# Side-chain changes in a minibinder against a TIGR01244 family phosphatase

The target is a TIGR01244 family phosphatase from Gammaproteobacteria.

Target sequence: MDIRKLDDTLSVSPQVTPADVEQIAKAGFRTLISNRPEGEGADQPATDELADAARKHGLDWVYMPVAPGNITDADIANFRQFLESAAGPALAFCRTGTRCTKLWAFSNAQRGDIDALLRTAGAAGYDLTDQRERMVGLANTR

Starting binder sequence: SEELRRIIEELLRKLREATRHLKKDLQYLGEALQKALRAAGGDEARVREARRRHEEFTGHAFDNFEEEVHPARFAFRRKLEEWRRNQ

In silico complex, binder last:
């Protein structure tokens, strides 16, 4: 299990398993979010199995799938709305954590320091420097 | 030089890893398609949906591959430029 903290609201991870969910709950997370569409890969647990494990351990389960390579403005808006209303720390996962980290960075681009967002992502293992232009564009749309 | 070789080998390692992931994804998606076609039992609508879904997720697999490759190439170019400046 490989949890990578981005801020007080969100941590990200590569794909988690049903066996990981108990440890995720014990770590103090309130919500488990999948950004990974069902059926993407061989090592992907069934979404319902993860949802059942999350509920069994008292985690809220959120299925918010995002296509790799095509994170839309609607995807960003939905994720930002979740982050703004979150009741406690959330863990988001996809295949590698990259989509989750991009969603976080894009969601914060309007209010955050873009260089700080990129440094935080980099410290967590996600080099998003190639996304700077998009983040600047997002910051300019209020 | 040994440093240049290490810079190149790091890129090649990352490309090989991305290729391995893509291969596993495509094999899985092909198997999932065959299972869905057998379950369709000749129902044309179910066959069309299975093929449509396979095409969509094959696109995702290539997008995931590009998502791994692009940062690796970007990092490689930076390291290569830094190496050149230090010669």

Nothing here is measured in the laboratory: all structures and effects on binding are computed.

## H70N

Once H70N is made, the predicted interaction with the target stays about the same. H70, on binder helix 2, lies against target D130 and hydrogen bonds to it, whereas the smaller asparagine only grazes it. That contact seems to contribute little, and the starting design remains the running best.

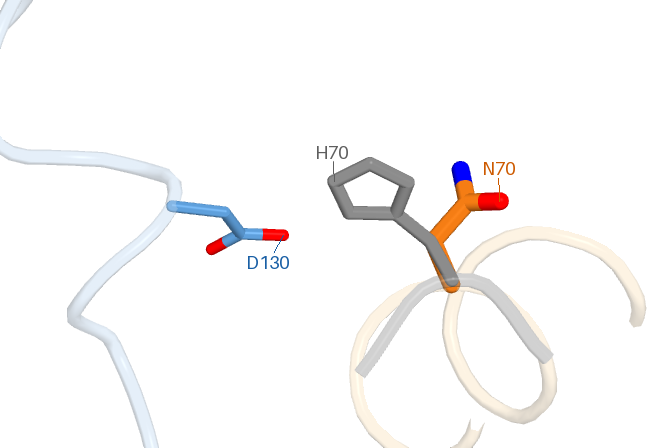
H70N beside target D130, with the old side chain in gray, the new one in orange and the target in blue. The close-ups each come from a single predicted structure, whose polar contacts are dashed; the discussion ignores those that don't recur across predictions.

## F57H

The F57H mutant is judged detrimental to predicted binding. On binder helix 2, F57 rests against the target loop from P37 to E40, and with histidine the binder cannot be placed reliably. A smaller, more polar ring probably covers the proline and neighboring backbone less well. F57 stays.

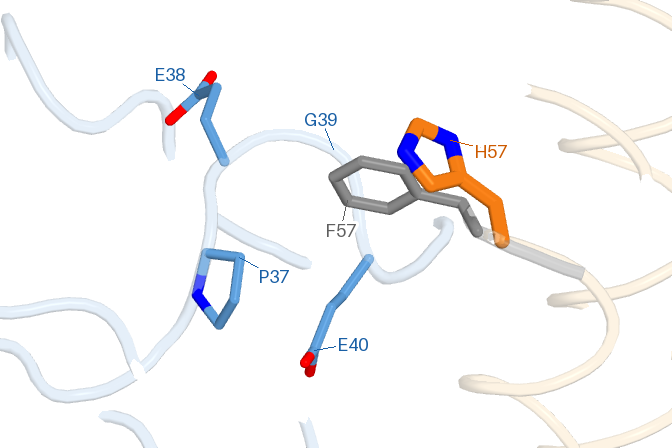
F57H with target P37, E38, G39 and E40.

## N64D/E68K

Where N64D/E68K is made, the binder's predicted affinity slips. In binder helix 2, N64 touches target P68 and E68 forms a salt bridge with target R95; the mutant has no dependable pose. Lysine would replace that attraction with repulsion, but the two changes cannot be separated here. The pair is dropped.

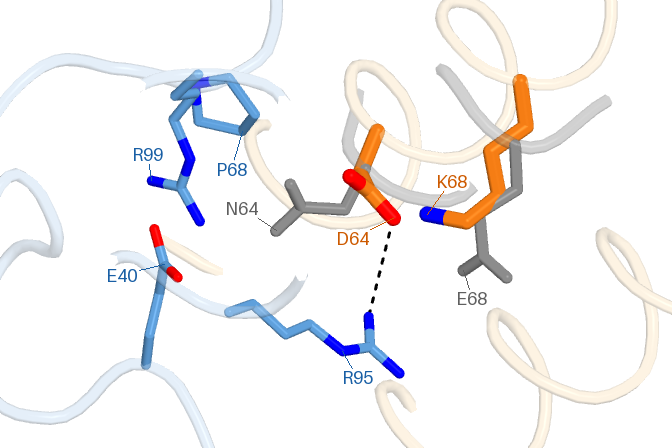
N64D/E68K with target E40, P68, R95 and R99.

## D25R

For this binder, D25R is predicted to hinder binding severely. D25, on binder helix 1, forms a salt bridge with target R95. Arginine brings a long, positive side chain toward a partner of the same charge, which may explain why no convincing complex emerges. D25 is retained.

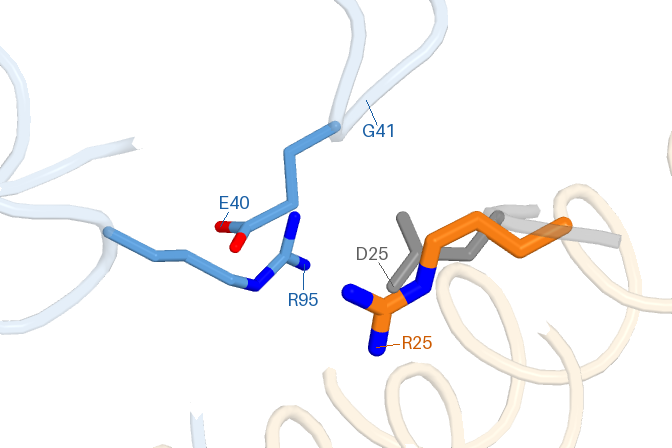
D25R with target E40, G41 and R95.

## Y28R

The main point about Y28R is that it weakens the modelled interaction. The tyrosine, on binder helix 1, lies across target E40, G41 and A42, and its replacement leaves the binding mode uncertain. Although arginine could pair with nearby acids, this stretch of loop seems better served by a flat ring. Y28 stays.

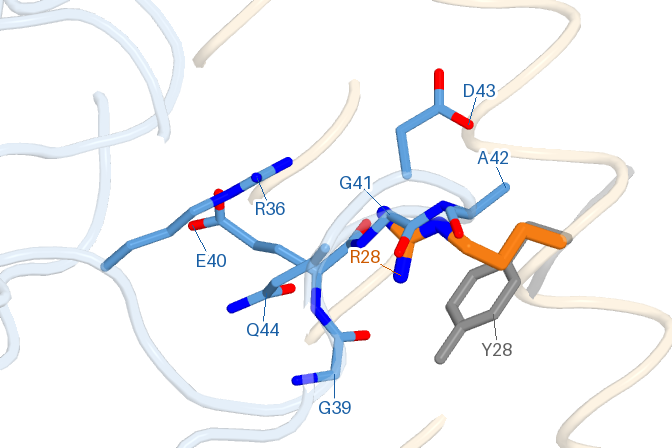
Y28R laid onto the earlier design's pose, with target R36 and G39 through Q44.

## D25K/F74L

Once D25K/F74L is made, the predicted interaction is badly undermined. Binder D25 on helix 1 gives up the acid that pairs with target R95, while F74 on helix 2 had only skimmed target T129. No trustworthy pose results. The resemblance to D25R points to positive charge at position 25, although F74L may contribute. Neither change is kept.

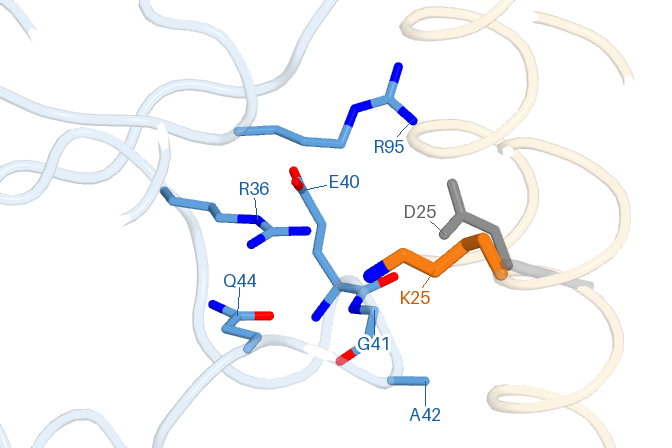
D25K laid onto the earlier design's pose, with target R36, E40, G41, A42, Q44 and R95.

## N64D/E67N

The verdict on N64D/E67N is that it benefits predicted binding. On binder helix 2, D64 keeps the asparagine's contact with target P68 and adds salt bridges to target R95 and R99, despite lying near the like-charged target E40. Binder E67 had touched target T98 and formed a salt bridge with K102; N67 instead hydrogen bonds to K102 and the target P68 backbone. Binder H60 also gains contact with target P37 and E40, including a hydrogen bond to the latter.

An acid facing these arginines is a plausible source of the gain, though neither change is tested alone. The presence of N64D here also casts suspicion on E68K in the earlier pair. This mutant becomes the running best.

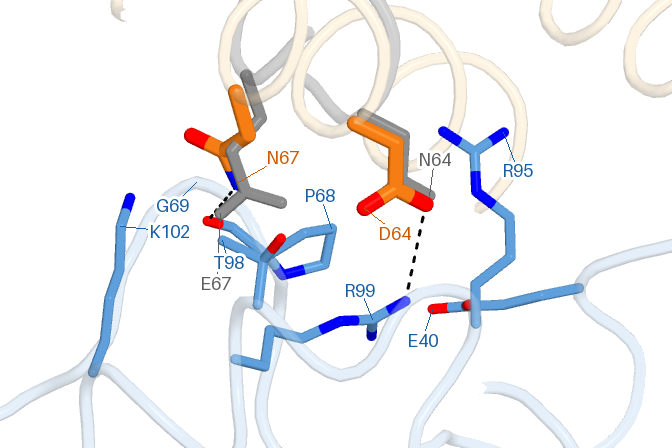
N64D/E67N with target E40, P68, G69, R95, T98, R99 and K102.

## R53H

Where R53H is made, predicted affinity is essentially preserved. R53, on binder helix 2, hydrogen bonds to the backbone of target E38, while the shorter histidine makes no lasting contact. Binder F57 and H60 also lose packing against target E38 and E40, respectively. These contacts appear dispensable, but the change offers no advantage and is not adopted.

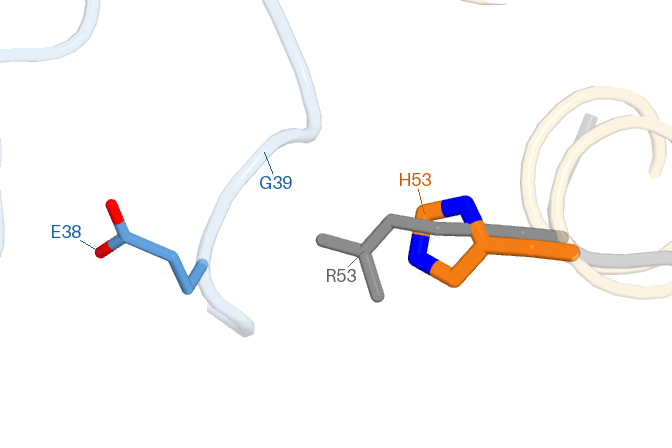
R53H with target E38 and G39.

## L29D

For this binder, L29D greatly hinders computed binding. L29, on binder helix 1, only brushes target G39 and E40, yet the mutant lacks a reliable pose. Aspartate may repel target E40 or, as a poor helix former, unsettle the binder; the slight original contact does not explain so large a loss. L29 stays.

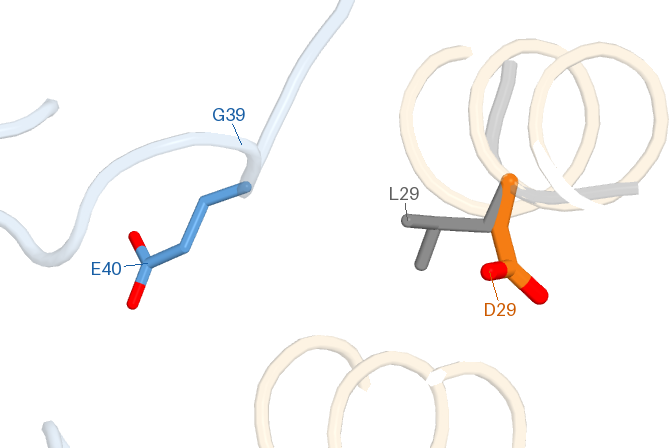
L29D laid onto the earlier design's pose, with target G39 and E40.

## L29F/R78A

What matters about L29F/R78A is that it sharply weakens the predicted interaction. Both binder residues make only glancing contacts in the running best: L29 on helix 1 with target G39 and E40, and R78 on helix 2 with target D127 and T129. The mutant's placement is uncertain. Together with L29D, this suggests that position 29 needs leucine's size and nonpolar character, but R78A could share the blame. Both are discarded.

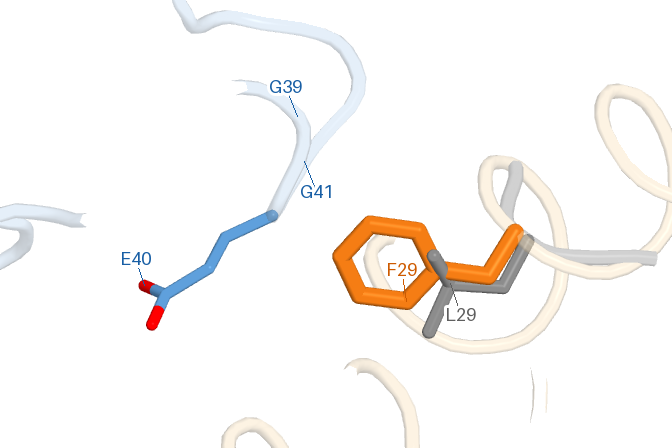
L29F laid onto the earlier design's pose, with target G39, E40 and G41.

## D63V

Once D63V is made, the modelled interaction is strengthened. Position 63, on binder helix 2, meets target P68 and G69 both before and after. Proline and glycine offer no charged partner, so valine probably covers them without the cost of stripping water from a carboxylate.

Elsewhere, binder D25 gains a hydrogen bond to the target A42 backbone, binder H70 gains one to target D127, and binder N67 touches target T98. Binder Y28, F57 and H60 lose packing against target E40, E38 and P37, respectively. D63V joins N64D/E67N in the running best.

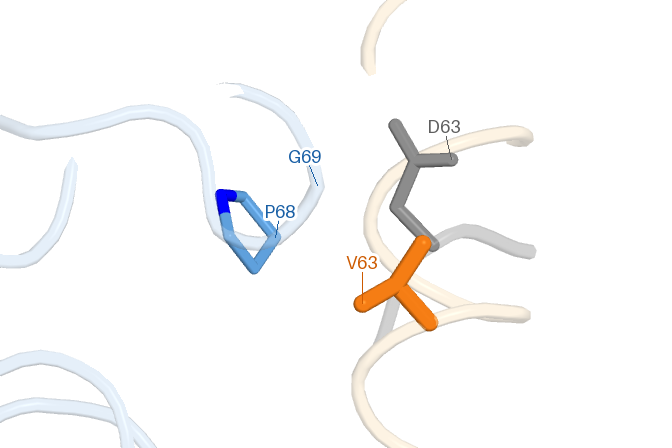
D63V with target P68 and G69.

## D64Y

The D64Y mutant is judged highly detrimental to predicted binding. On binder helix 2, tyrosine trades the salt bridges with target R95 and R99 for hydrogen bonds to target E40 and R99, while lying against E40, P68 and R95. Binder E68 loses its own bridge to R95, and binder V63 and N67 lose contact with target G69 and T98, though binder F57 regains target E38. A bulky neutral ring evidently substitutes poorly for charge pairing here, so D64 stays.

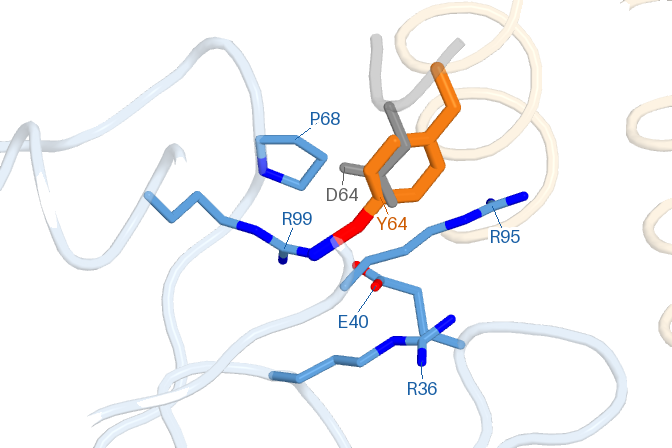
D64Y with target R36, E40, P68, R95 and R99.

## H60A

Where H60A is made, predicted affinity falls. H60, on binder helix 2, spans two target loops, hydrogen bonding to E40 and resting against E40, A67 and P68. Alanine reaches only P68, and binder V63 and F74 lose contact with target G69 and D127. The histidine likely helps seat the helix, and it is retained.

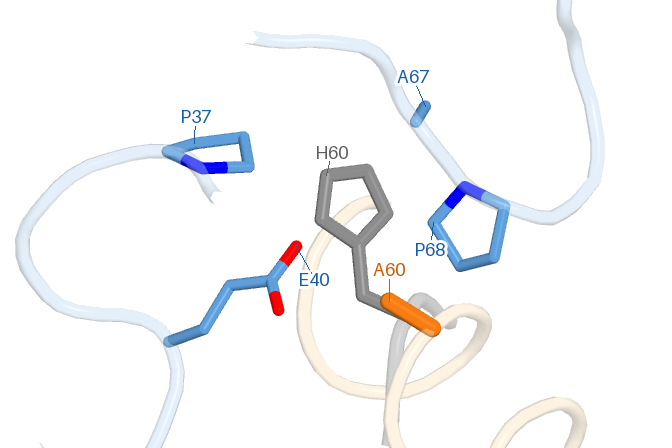
H60A with target P37, E40, A67 and P68.

## P71Q

For this binder, P71Q is expected to help binding. The proline, within binder helix 2, scarcely reaches target G125, whereas glutamine lies against target Y126 and hydrogen bonds to the D127 backbone. Binder H70 also bonds to that backbone, and binder H21 and E68 gain contact with target R95 and T96, respectively. Both the longer polar side chain and relief of proline's strain on the helix may contribute. P71Q enters the running best.

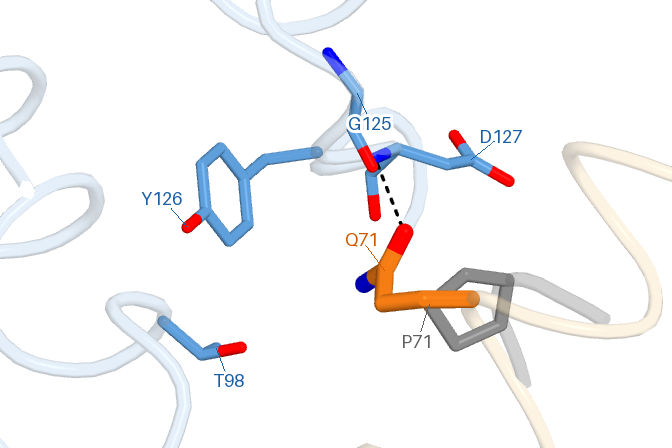
P71Q with target T98, G125, Y126 and D127.

## H60K

The notable thing about H60K is that it greatly weakens the computed interaction. Lysine on binder helix 2 might seem a good partner for target E40, but no credible pose replaces the histidine's contacts with target E40, A67 and P68. Taken with H60A, this implies that the site favors a compact, hydrogen-bonding ring over either a small side chain or a flexible cation. H60 stays.

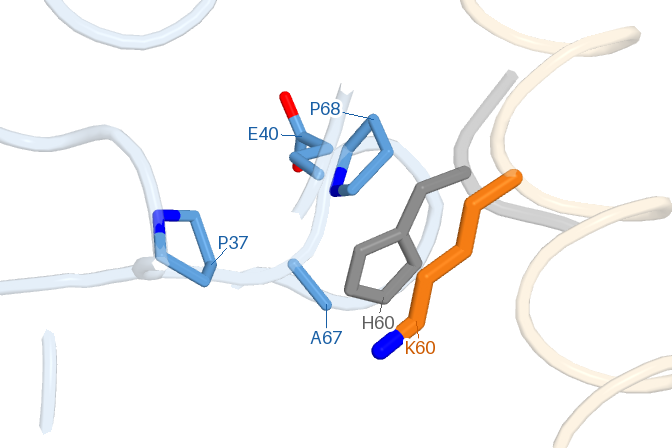
H60K with target P37, E40, A67 and P68.

## E68L

Once E68L is made, the predicted interaction remains much as in the running best. Leucine on binder helix 2 keeps the contact with target T96 but loses the salt bridge to R95. Binder Q71 exchanges its hydrogen bond to the target D127 backbone for bonds to target T96 and T98. The bridge therefore seems replaceable, and any harm from E68K would more likely reflect the added positive charge. E68L is not adopted.

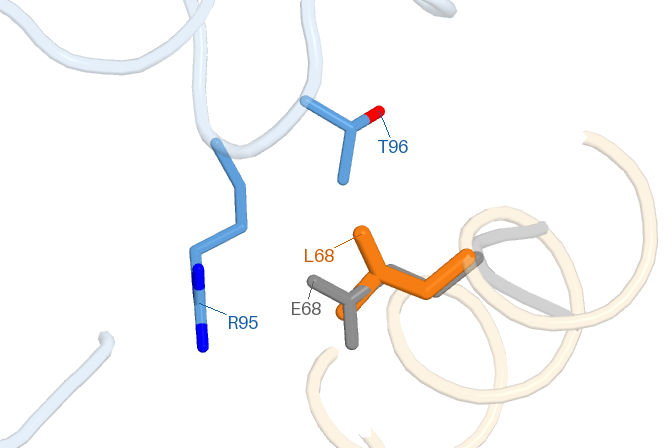
E68L with target R95 and T96.

## The resulting design and the target's preferences

The best design overall carries D63V/N64D/E67N/P71Q. It is predicted to bind far better than the starting design, with a confidently modelled interface.

Final binder sequence: SEELRRIIEELLRKLREATRHLKKDLQYLGEALQKALRAAGGDEARVREARRRHEEFTGHAFVDFENEVHQARFAFRRKLEEWRRNQ

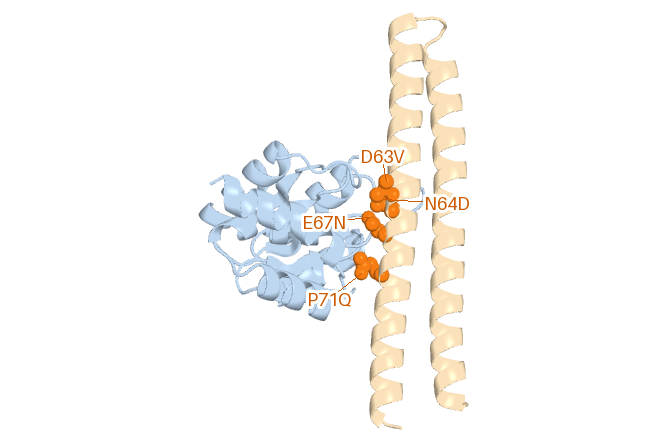
The final complex, with the target in pale blue, the binder in pale orange and side chains that differ from the start as orange spheres.

The predictions favor rings against the target's P37–A42 loop: binder Y28 over G41 and A42, F57 over P37, G39 and E40, and H60 linking E40 to A67 and P68. Target P68 and G69 suit a small nonpolar residue such as binder V63. Near target R95 and R99, the preference is for aspartate at binder position 64, introduced together with N67. Aspartate is also favored at binder position 25, although in the final complex it bonds to the target A42 backbone. At binder position 71, glutamine reaches target Y126 and D127 better than proline does.

Binder positions 53, 68 and 70 each tolerate the single substitution tried. The predictions argue against positive charge at binder positions 25, 28 and 60, and probably 68, and against histidine at 57, alanine at 60 or tyrosine at 64. They also favor keeping binder L29, despite how little it touches the target.